Client: What surface does my binder cover? The target is a bAvd-like domain-containing protein from Candidatus Accumulibacter.

Target: MKTTSTGYAAAPLYVDAFALCEWLLGHFGDDSRVVPQALCRCALTLFEAITLALKGRRREEHVEIADEHLIRLRAQLRLAQAMRYLSEAQMLHALERADAIGRQLGGWLRSFEPI

Starting minibinder: SNFSPEEQGYIDRFRALLRKVLVEELGNTEEEFSAFFDEVLRQADEALRRGNADEVVAEAARREAESEDPVEANFHASLRILLSELAFMRRENQ

Backbone model:
Amino acid sequence: MKTTSTGYAAAPLYVDAFALCEWLLGHFGDDSRVVPQALCRCALTLFEAITLALKGRRREEHVEIADEHLIRLRAQLRLAQAMRYLSEAQMLHALERADAIGRQLGGWLRSFEPI
Amino acid sequence: SNFSPEEQGYIDRFRALLRKVLVEELGNTEEEFSAFFDEVLRQADEALRRGNADEVVAEAARREAESEDPVEANFHASLRILLSELAFMRRENQ
């Protein structure tokens, strides 16, 4: 079974990011409220940055963009819970997935550095 | 025994995503992919039936981090992602 090739060297990272983005859009994709809309835009930017990085398009730049948006997303998730747009359980579930993405991004950033 | 319509909807979407990566992008056969996904789903279903989903998710996360073989790492990641979501859905419906 092949799990890596050009453009998808970190297939688990792509699947994780897609799943988090899909989960958030499923909850808030048609939402008109400011914080849910910001969550969706941040999630889309995170996923797009990861996709571009996996395709080799200015990889280091896009990994940094993804990391920044992961930080923003964590904050927005906590705000969404505080505003009762998410339950605490929903917020924690999303944060756990964001943590998994963060660990994978961290491994990727280290692969760009000298030994 | 059966997944709810919401759960089955998620399973179908997750399967389609994984197929896109593993078959369309990476060139695996449909048979290889089906065997891979069927085993992920079987283990997720078993964990849900036994009520030990949190333990299985945690173990999958450990094995994912420890695996040097990309195939094994992807399997454990897929199981973690699918099972954690299905377990979460069931908790939300209680």
């Amino acid at each position: 079974m092949k799990t890596t090739s050009t453009g998808y060297a970190a297939a688990p990272l792509y699947v994780d990011a897609f799943a988090l983005c899909e989960w958030l859009l499923g909850h808030f994709g048609d939402d008109s409220r400011v914080v849910p809309q910001a969550l969706c835009r941040c999630a889309l930017t995170l996923f797009e940055a990861i996709t571009l990085a996996l395709k080799g398009r200015r990889r280091e730049e896009h990994v940094e963009i993804a990391d920044e948006h992961l930080i923003r997303l964590r904050a927005q998730l906590r705000l969404a819970q505080a505003m009762r747009y998410l339950s605490e359980a929903q917020m924690l579930h999303a944060l756990e997935r964001a943590d998994a993405i963060g660990r994978q991004l961290g491994g990727w950033l280290r692969s760009f550095e000298p030994i | 025994s059966n997944f709810s319509p919401e759960e089955q909807g998620y399973i179908d979407r997750f399967r389609a995503l994984l197929r896109k990566v593993l078959v369309e992008e990476l060139g695996n056969t449909e048979e290889e992919f089906s065997a891979f996904f069927d085993e992920v789903l079987r283990q997720a279903d078993e964990a849900l039936r036994r009520g030990n989903a949190d333990e299985v998710v945690a173990e999958a996360a450990r094995r994912e981090a420890e695996s040097e073989d990309p195939v094994e790492a992807n399997f454990h990641a897929s199981l973690r992602i699918l099972l954690s979501e299905l377990a979460f859905m069931r908790r939300e419906n209680q």

Consultant: A mostly helical face, where the target's nonpolar P12, V15 and F18 sit beside its charged D16, E22 and R97. Binder helices 1 and 4 cover most of it. Every structure and binding outcome here is computed, not measured.

Client: Can I order a binder with E to K at position 25, E to L at 85 and F to L at 88 without worrying about losing binding?

Consultant: No, predicted binding drops, so the start stays our baseline. There, binder E25 pairs with target K55, E85 hydrogen-bonds to target W23 and H93, and F88 rests against both rings. The new design has no reliable placement, so repulsion from K55 is only a guess.

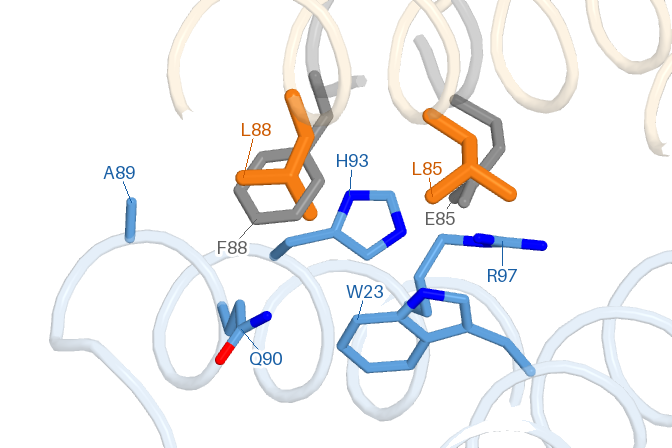
F to L at 88 and E to L at 85 near target W23 and H93, with old side chains gray, new ones orange and target residues blue. Here and below, any dashes link polar atoms that lie close in one sampled model; a bond that most other predictions lack is treated as absent in the text.

Client: Would I regret ordering N to D at position 28?

Consultant: Not really; predicted binding is about the same. This loop residue trades target M1 and K2 for a hydrogen bond to target Y8, apparently an even exchange. The baseline keeps N28.

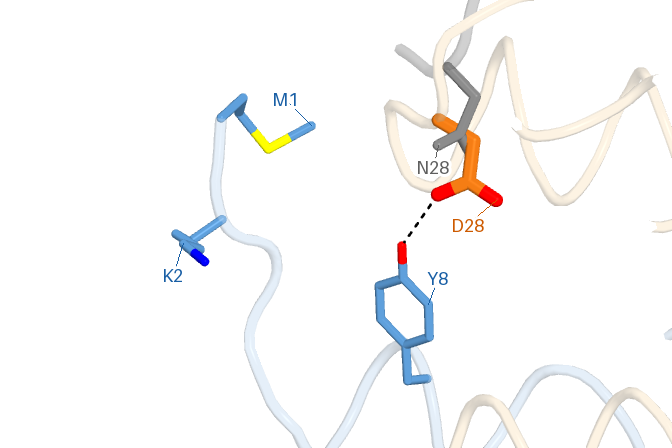
N to D at 28, with target M1, K2 and Y8.

Client: How would binding shift with E to I at position 25, E to D at 85 and F to R at 88?

Consultant: It is expected to weaken. No dependable complex emerges, but isoleucine cannot form a salt bridge with target K55, aspartate shortens the reach toward target H93, and arginine puts charge where a ring packed. Any could contribute.

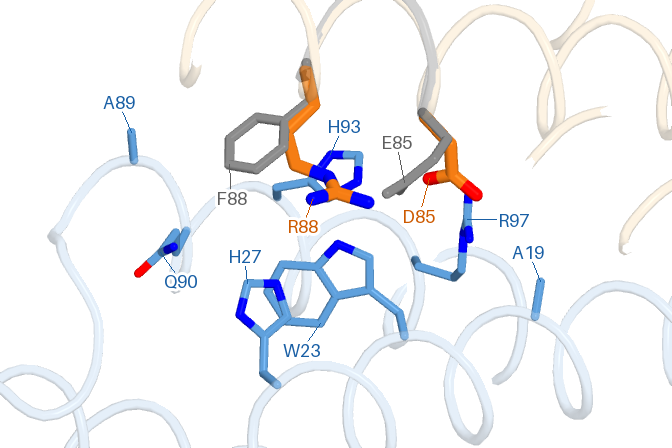
F to R at 88 and E to D at 85, overlaid on the earlier pose near target W23 and H93.

Client: Good or bad for binding: R to W at position 13, L to Y at 22 and F to H at 88?

Consultant: Bad, in the prediction. In the baseline, R13 pairs with target E22, L22 touches target M1 and F88 lies against target W23. Where their replacements sit is uncertain, and I can't separate their effects.

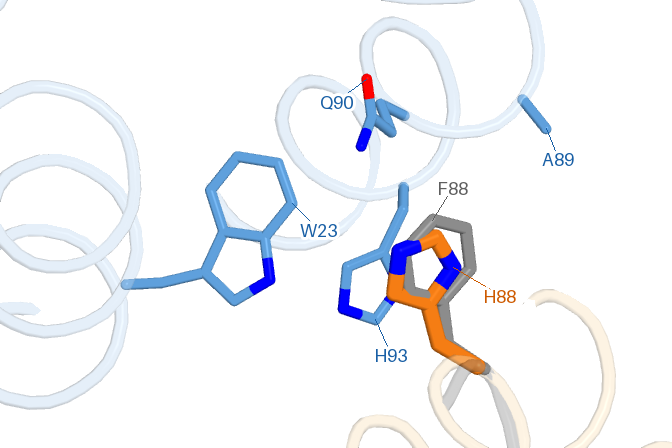
F to H at 88, overlaid on the earlier pose near target W23, A89, Q90 and H93.

Client: Can I safely order R to G at position 13, L to V at 17 and R to H at 80?

Consultant: No, modelled binding falls, with no convincing arrangement. Plausibly the binder misses its arginine salt bridges to target E22 and D16, or leucine's reach toward target V15 and F18.

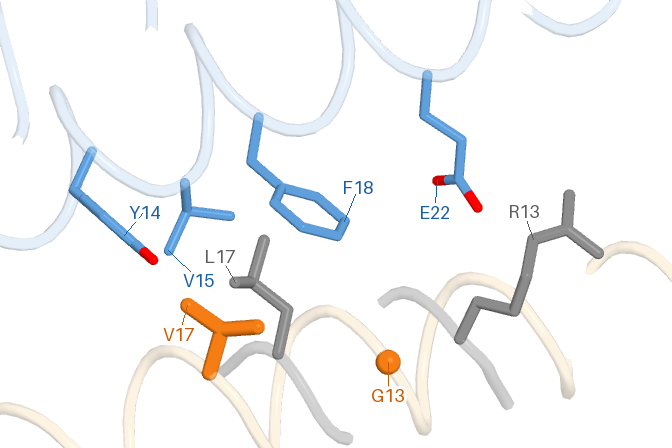
L to V at 17 and R to G at 13, with target V15, F18 and E22.

Client: Would I regret K to H at position 20, A to D at 65 and P to Y at 70?

Consultant: No, predicted binding improves, and this becomes the baseline. On helix 4, position 70 swaps a backbone hydrogen bond to target T3 for packing against target A9. D65, on helix 3, gains a salt bridge to target R103, while position 20 still makes no lasting contact. The credit can't be divided.

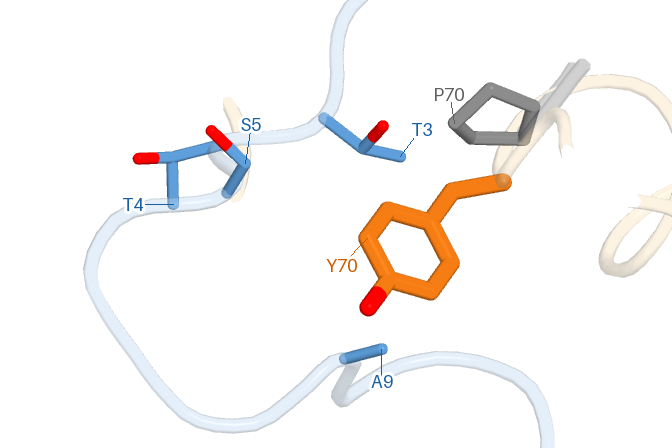
P to Y at 70, with target T3, S5 and A9.

Client: How would binding shift with I to A at position 81?

Consultant: The prediction is that it weakens. This helix 4 isoleucine covers target V15 and D16. Alanine makes only a backbone hydrogen bond to target R97, and is probably too small to fill the space.

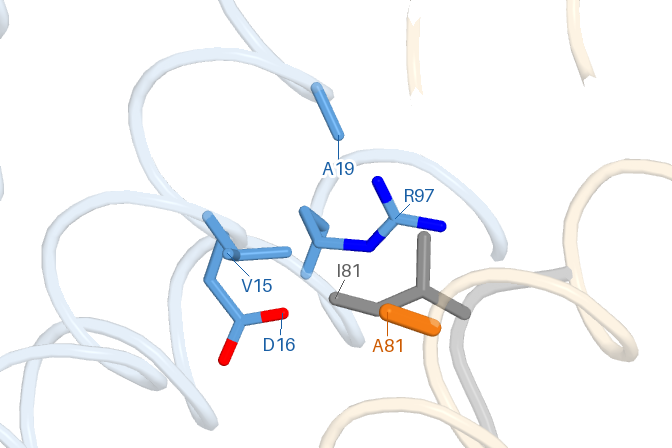
I to A at 81, with target V15, D16 and R97.

Client: Good or bad: L to F at position 26, Y to H at 70 and E to F at 85?

Consultant: Very bad for predicted binding. Baseline L26 grazes target T3 and A11, Y70 meets target A9, and E85 bonds with target H93 and R97. Phenylalanine cannot replace those polar bonds, though without a trustworthy complex the cause stays open.

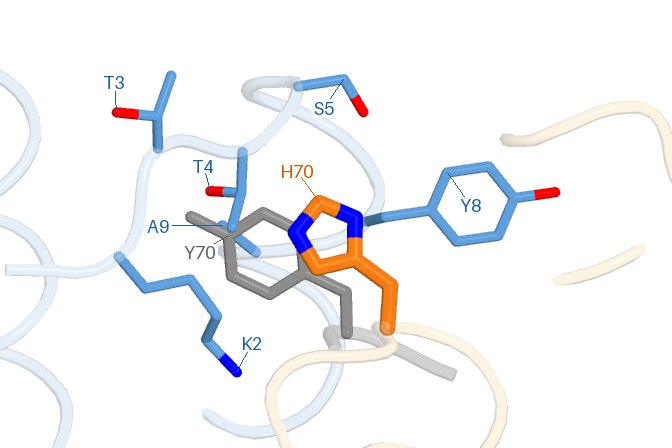
Y to H at 70, with target S5, Y8 and A9.

Client: Can I order N to F at position 74 without losing binding?

Consultant: Yes, binding is predicted to improve greatly, and F74 joins the baseline. On helix 4, asparagine touches only target P12, whereas the ring spans target Y8, A11, P12 and V15. Burying that largely nonpolar patch likely explains the gain.

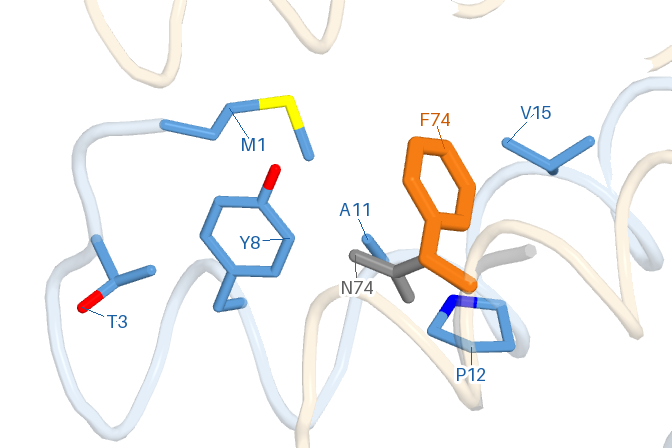
N to F at 74, with target Y8, A11, P12 and V15.

Client: Would I regret L to M at position 17, F to L at 36 and I to K at 81?

Consultant: Probably; predicted binding gets much worse, with no settled placement. Baseline L17 meets target V15 and F18, F36 meets target M1, and I81 covers target V15 and D16. Burying lysine's charge may be costly, but that change isn't isolated.

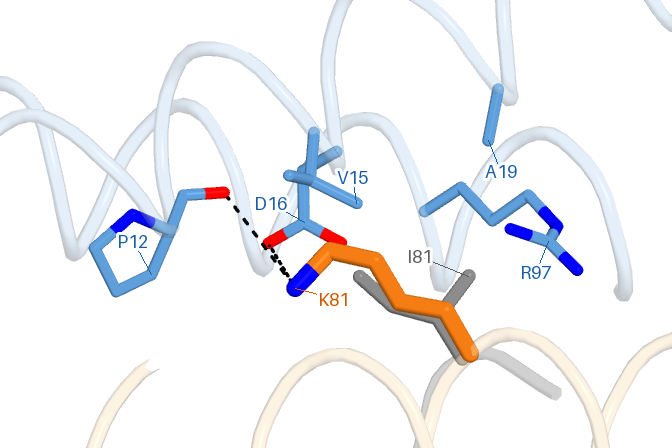
I to K at 81, with target V15, D16 and R97.

Client: How would binding shift with E to A at position 25, A to P at 77 and S to T at 84?

Consultant: It weakens sharply in the prediction. Position 25 loses its salt bridge to target K55, and 84 loses its hydrogen bond to target R97, only brushing target H93. Proline keeps alanine's contact with target P12 but may distort helix 4. None of the three can be blamed alone.

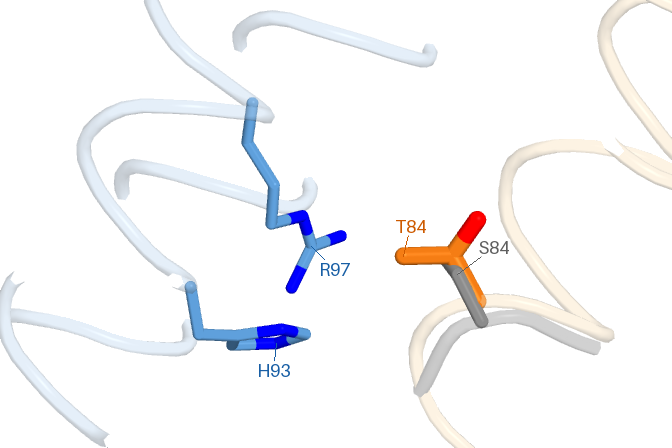
S to T at 84, with target H93 and R97.

Client: Good or bad: E to Q at position 64, D to A at 65 and V to R at 71?

Consultant: Good, as modelled, and all three enter the baseline. Q64 removes a negative charge near target D16 and hydrogen-bonds to target Q104. Position 71 leaves target M1 and T3 but adds a hydrogen bond to target Y8. Binder D65 has no stable contact by this stage, and neither does alanine.

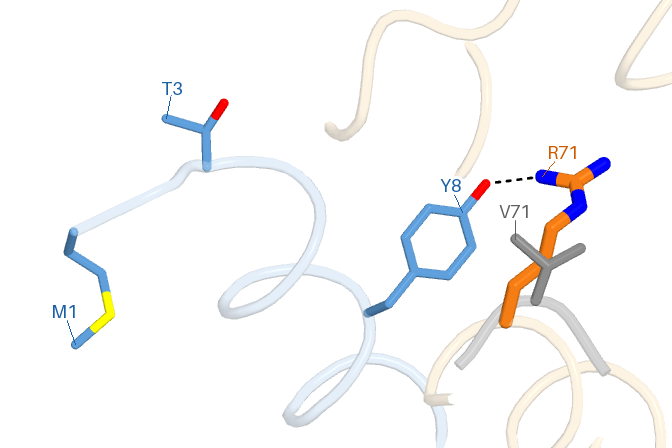
V to R at 71, with target M1, T3 and Y8.

Client: Can I safely order R to L at position 13?

Consultant: No, expected binding drops. Leucine on helix 1 still touches target E22 but loses the salt bridge, suggesting that charge matters here.

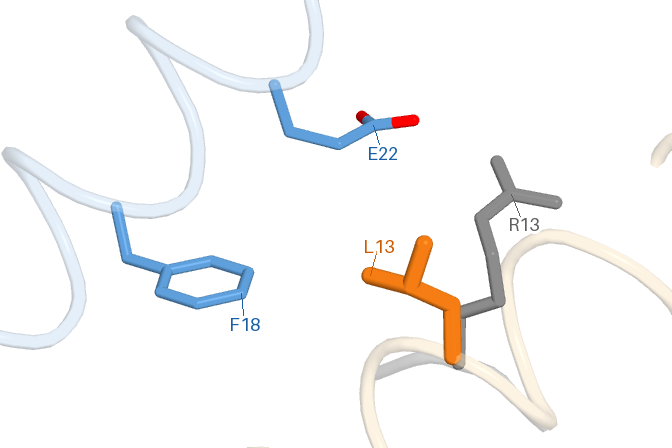
R to L at 13, with target F18 and E22.

Client: Would I regret F to E at position 74?

Consultant: Probably; predicted binding worsens. Glutamate keeps target A11 and P12 but loses Y8 and V15, and its charge presumably suits this patch poorly.

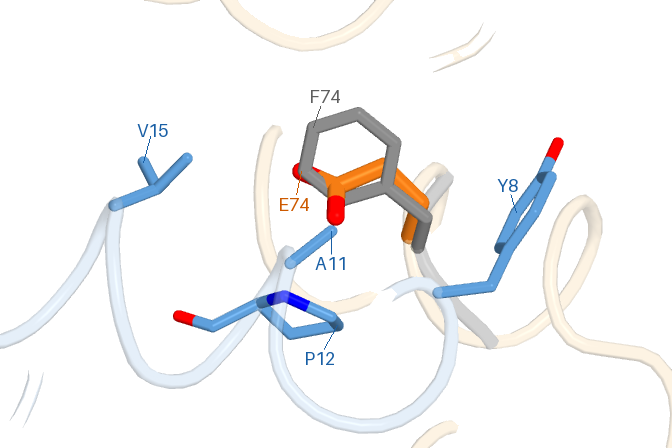
F to E at 74, with target Y8, A11, P12 and V15.

Client: How would binding shift with Y to M at position 70?

Consultant: Hardly at all in the prediction, so Y70 stays. Methionine loses target S5 but still lies against target Y8 and A9, so a ring seems optional.

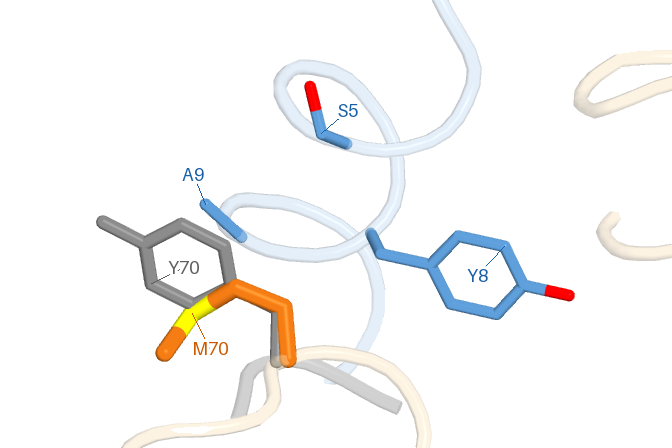
Y to M at 70, with target S5, Y8 and A9.

Client: Good or bad: R to E at position 71?

Consultant: Neither, as computed, and R71 stays. Glutamate gives up the hydrogen bond and packing with target Y8, which suggests those contacts add little.

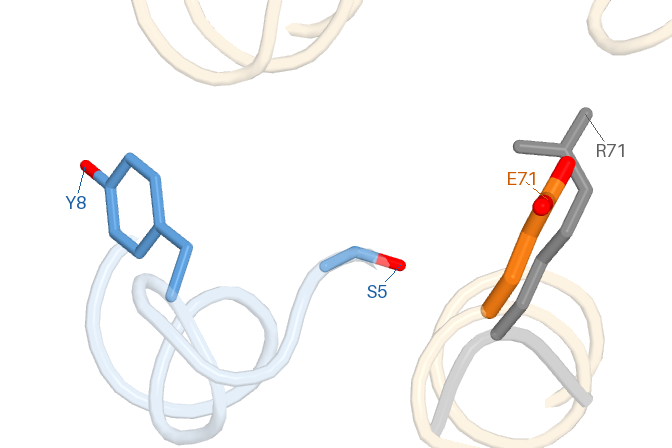
R to E at 71, with target S5 and Y8.

Client: Can I order L to Y at position 17 without losing binding?

Consultant: No, predicted binding falls steeply. Tyrosine keeps target V15 and F18 and adds a hydrogen bond to target Y14, but binder N28 and R71 lose theirs to target Y8. The larger side chain may push the binder out of position.

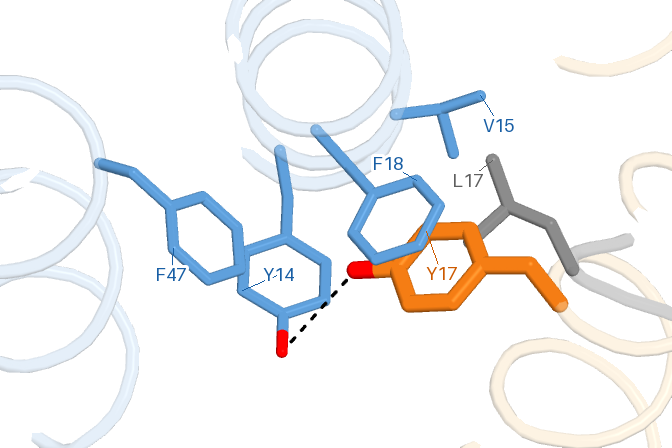
L to Y at 17, with target Y14, V15 and F18.

Client: Would I regret F to P at position 74, I to Y at 81 and S to W at 84?

Consultant: Probably; modelled binding is far worse, with no credible complex. Proline removes the aromatic ring covering target P12, while the bulky replacements may crowd target D16 and R97.

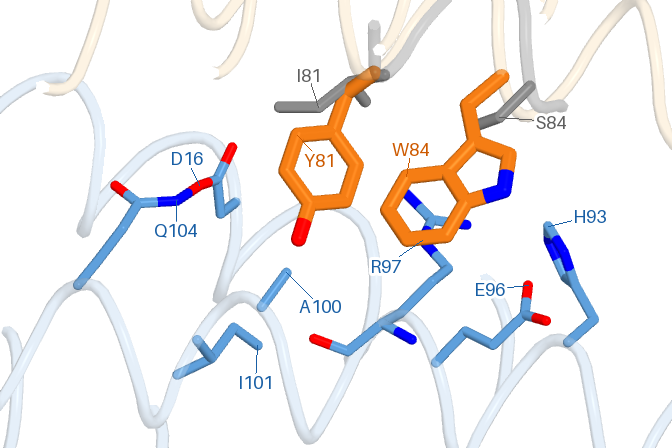
I to Y at 81 and S to W at 84, with target D16, H93 and R97.

Client: How would binding shift with L to W at position 17, Q to M at 64 and R to E at 80?

Consultant: It is expected to weaken greatly. The placement is unresolved, but tryptophan may crowd target V15 and F18, methionine forgoes glutamine's bond to target Q104, and glutamate could repel target D16, arginine's partner.

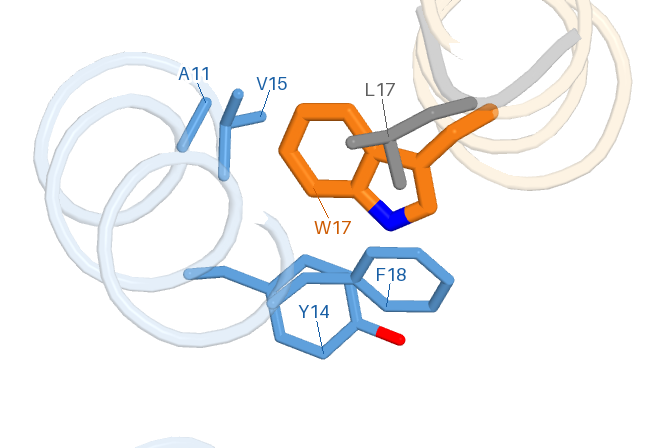
L to W at 17, overlaid on the earlier pose near target Y14, V15 and F18.

Client: Which design comes out best?

Consultant: The one carrying H20, Q64, Y70, R71 and F74, with position 65 back to alanine. It is predicted to bind far better than the start.

Its sequence: SNFSPEEQGYIDRFRALLRHVLVEELGNTEEEFSAFFDEVLRQADEALRRGNADEVVAEAARRQAESEDYREAFFHASLRILLSELAFMRRENQ

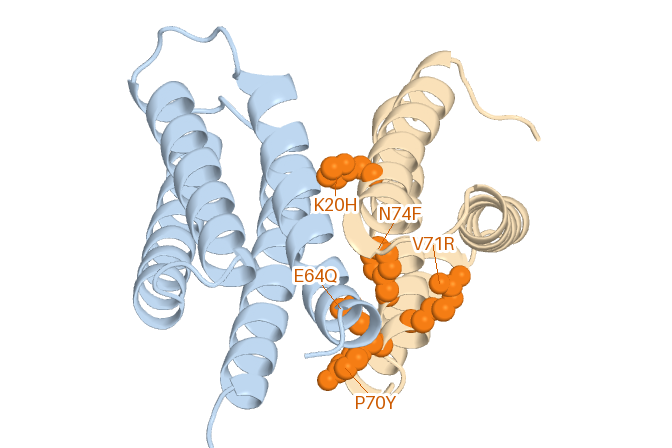
The whole final complex, with the target pale blue, the binder pale orange and side chains differing from the start as orange spheres.

Client: What does this target want from a binder?

Consultant: The predictions favor a fitted nonpolar core around target P12 and V15: phenylalanine at binder position 74, leucine at 17 and isoleucine at 81. Around it they favor complementary charges, most clearly binder R13 against target E22. Binder E25, R80, S84, E85 and F88 also look worth keeping, though they change only in groups, while 28, 70 and 71 tolerate the single changes tried. The predictions argue against extra bulk at 17, shrinking 81, an acid at 74 and, less certainly, proline within helix 4.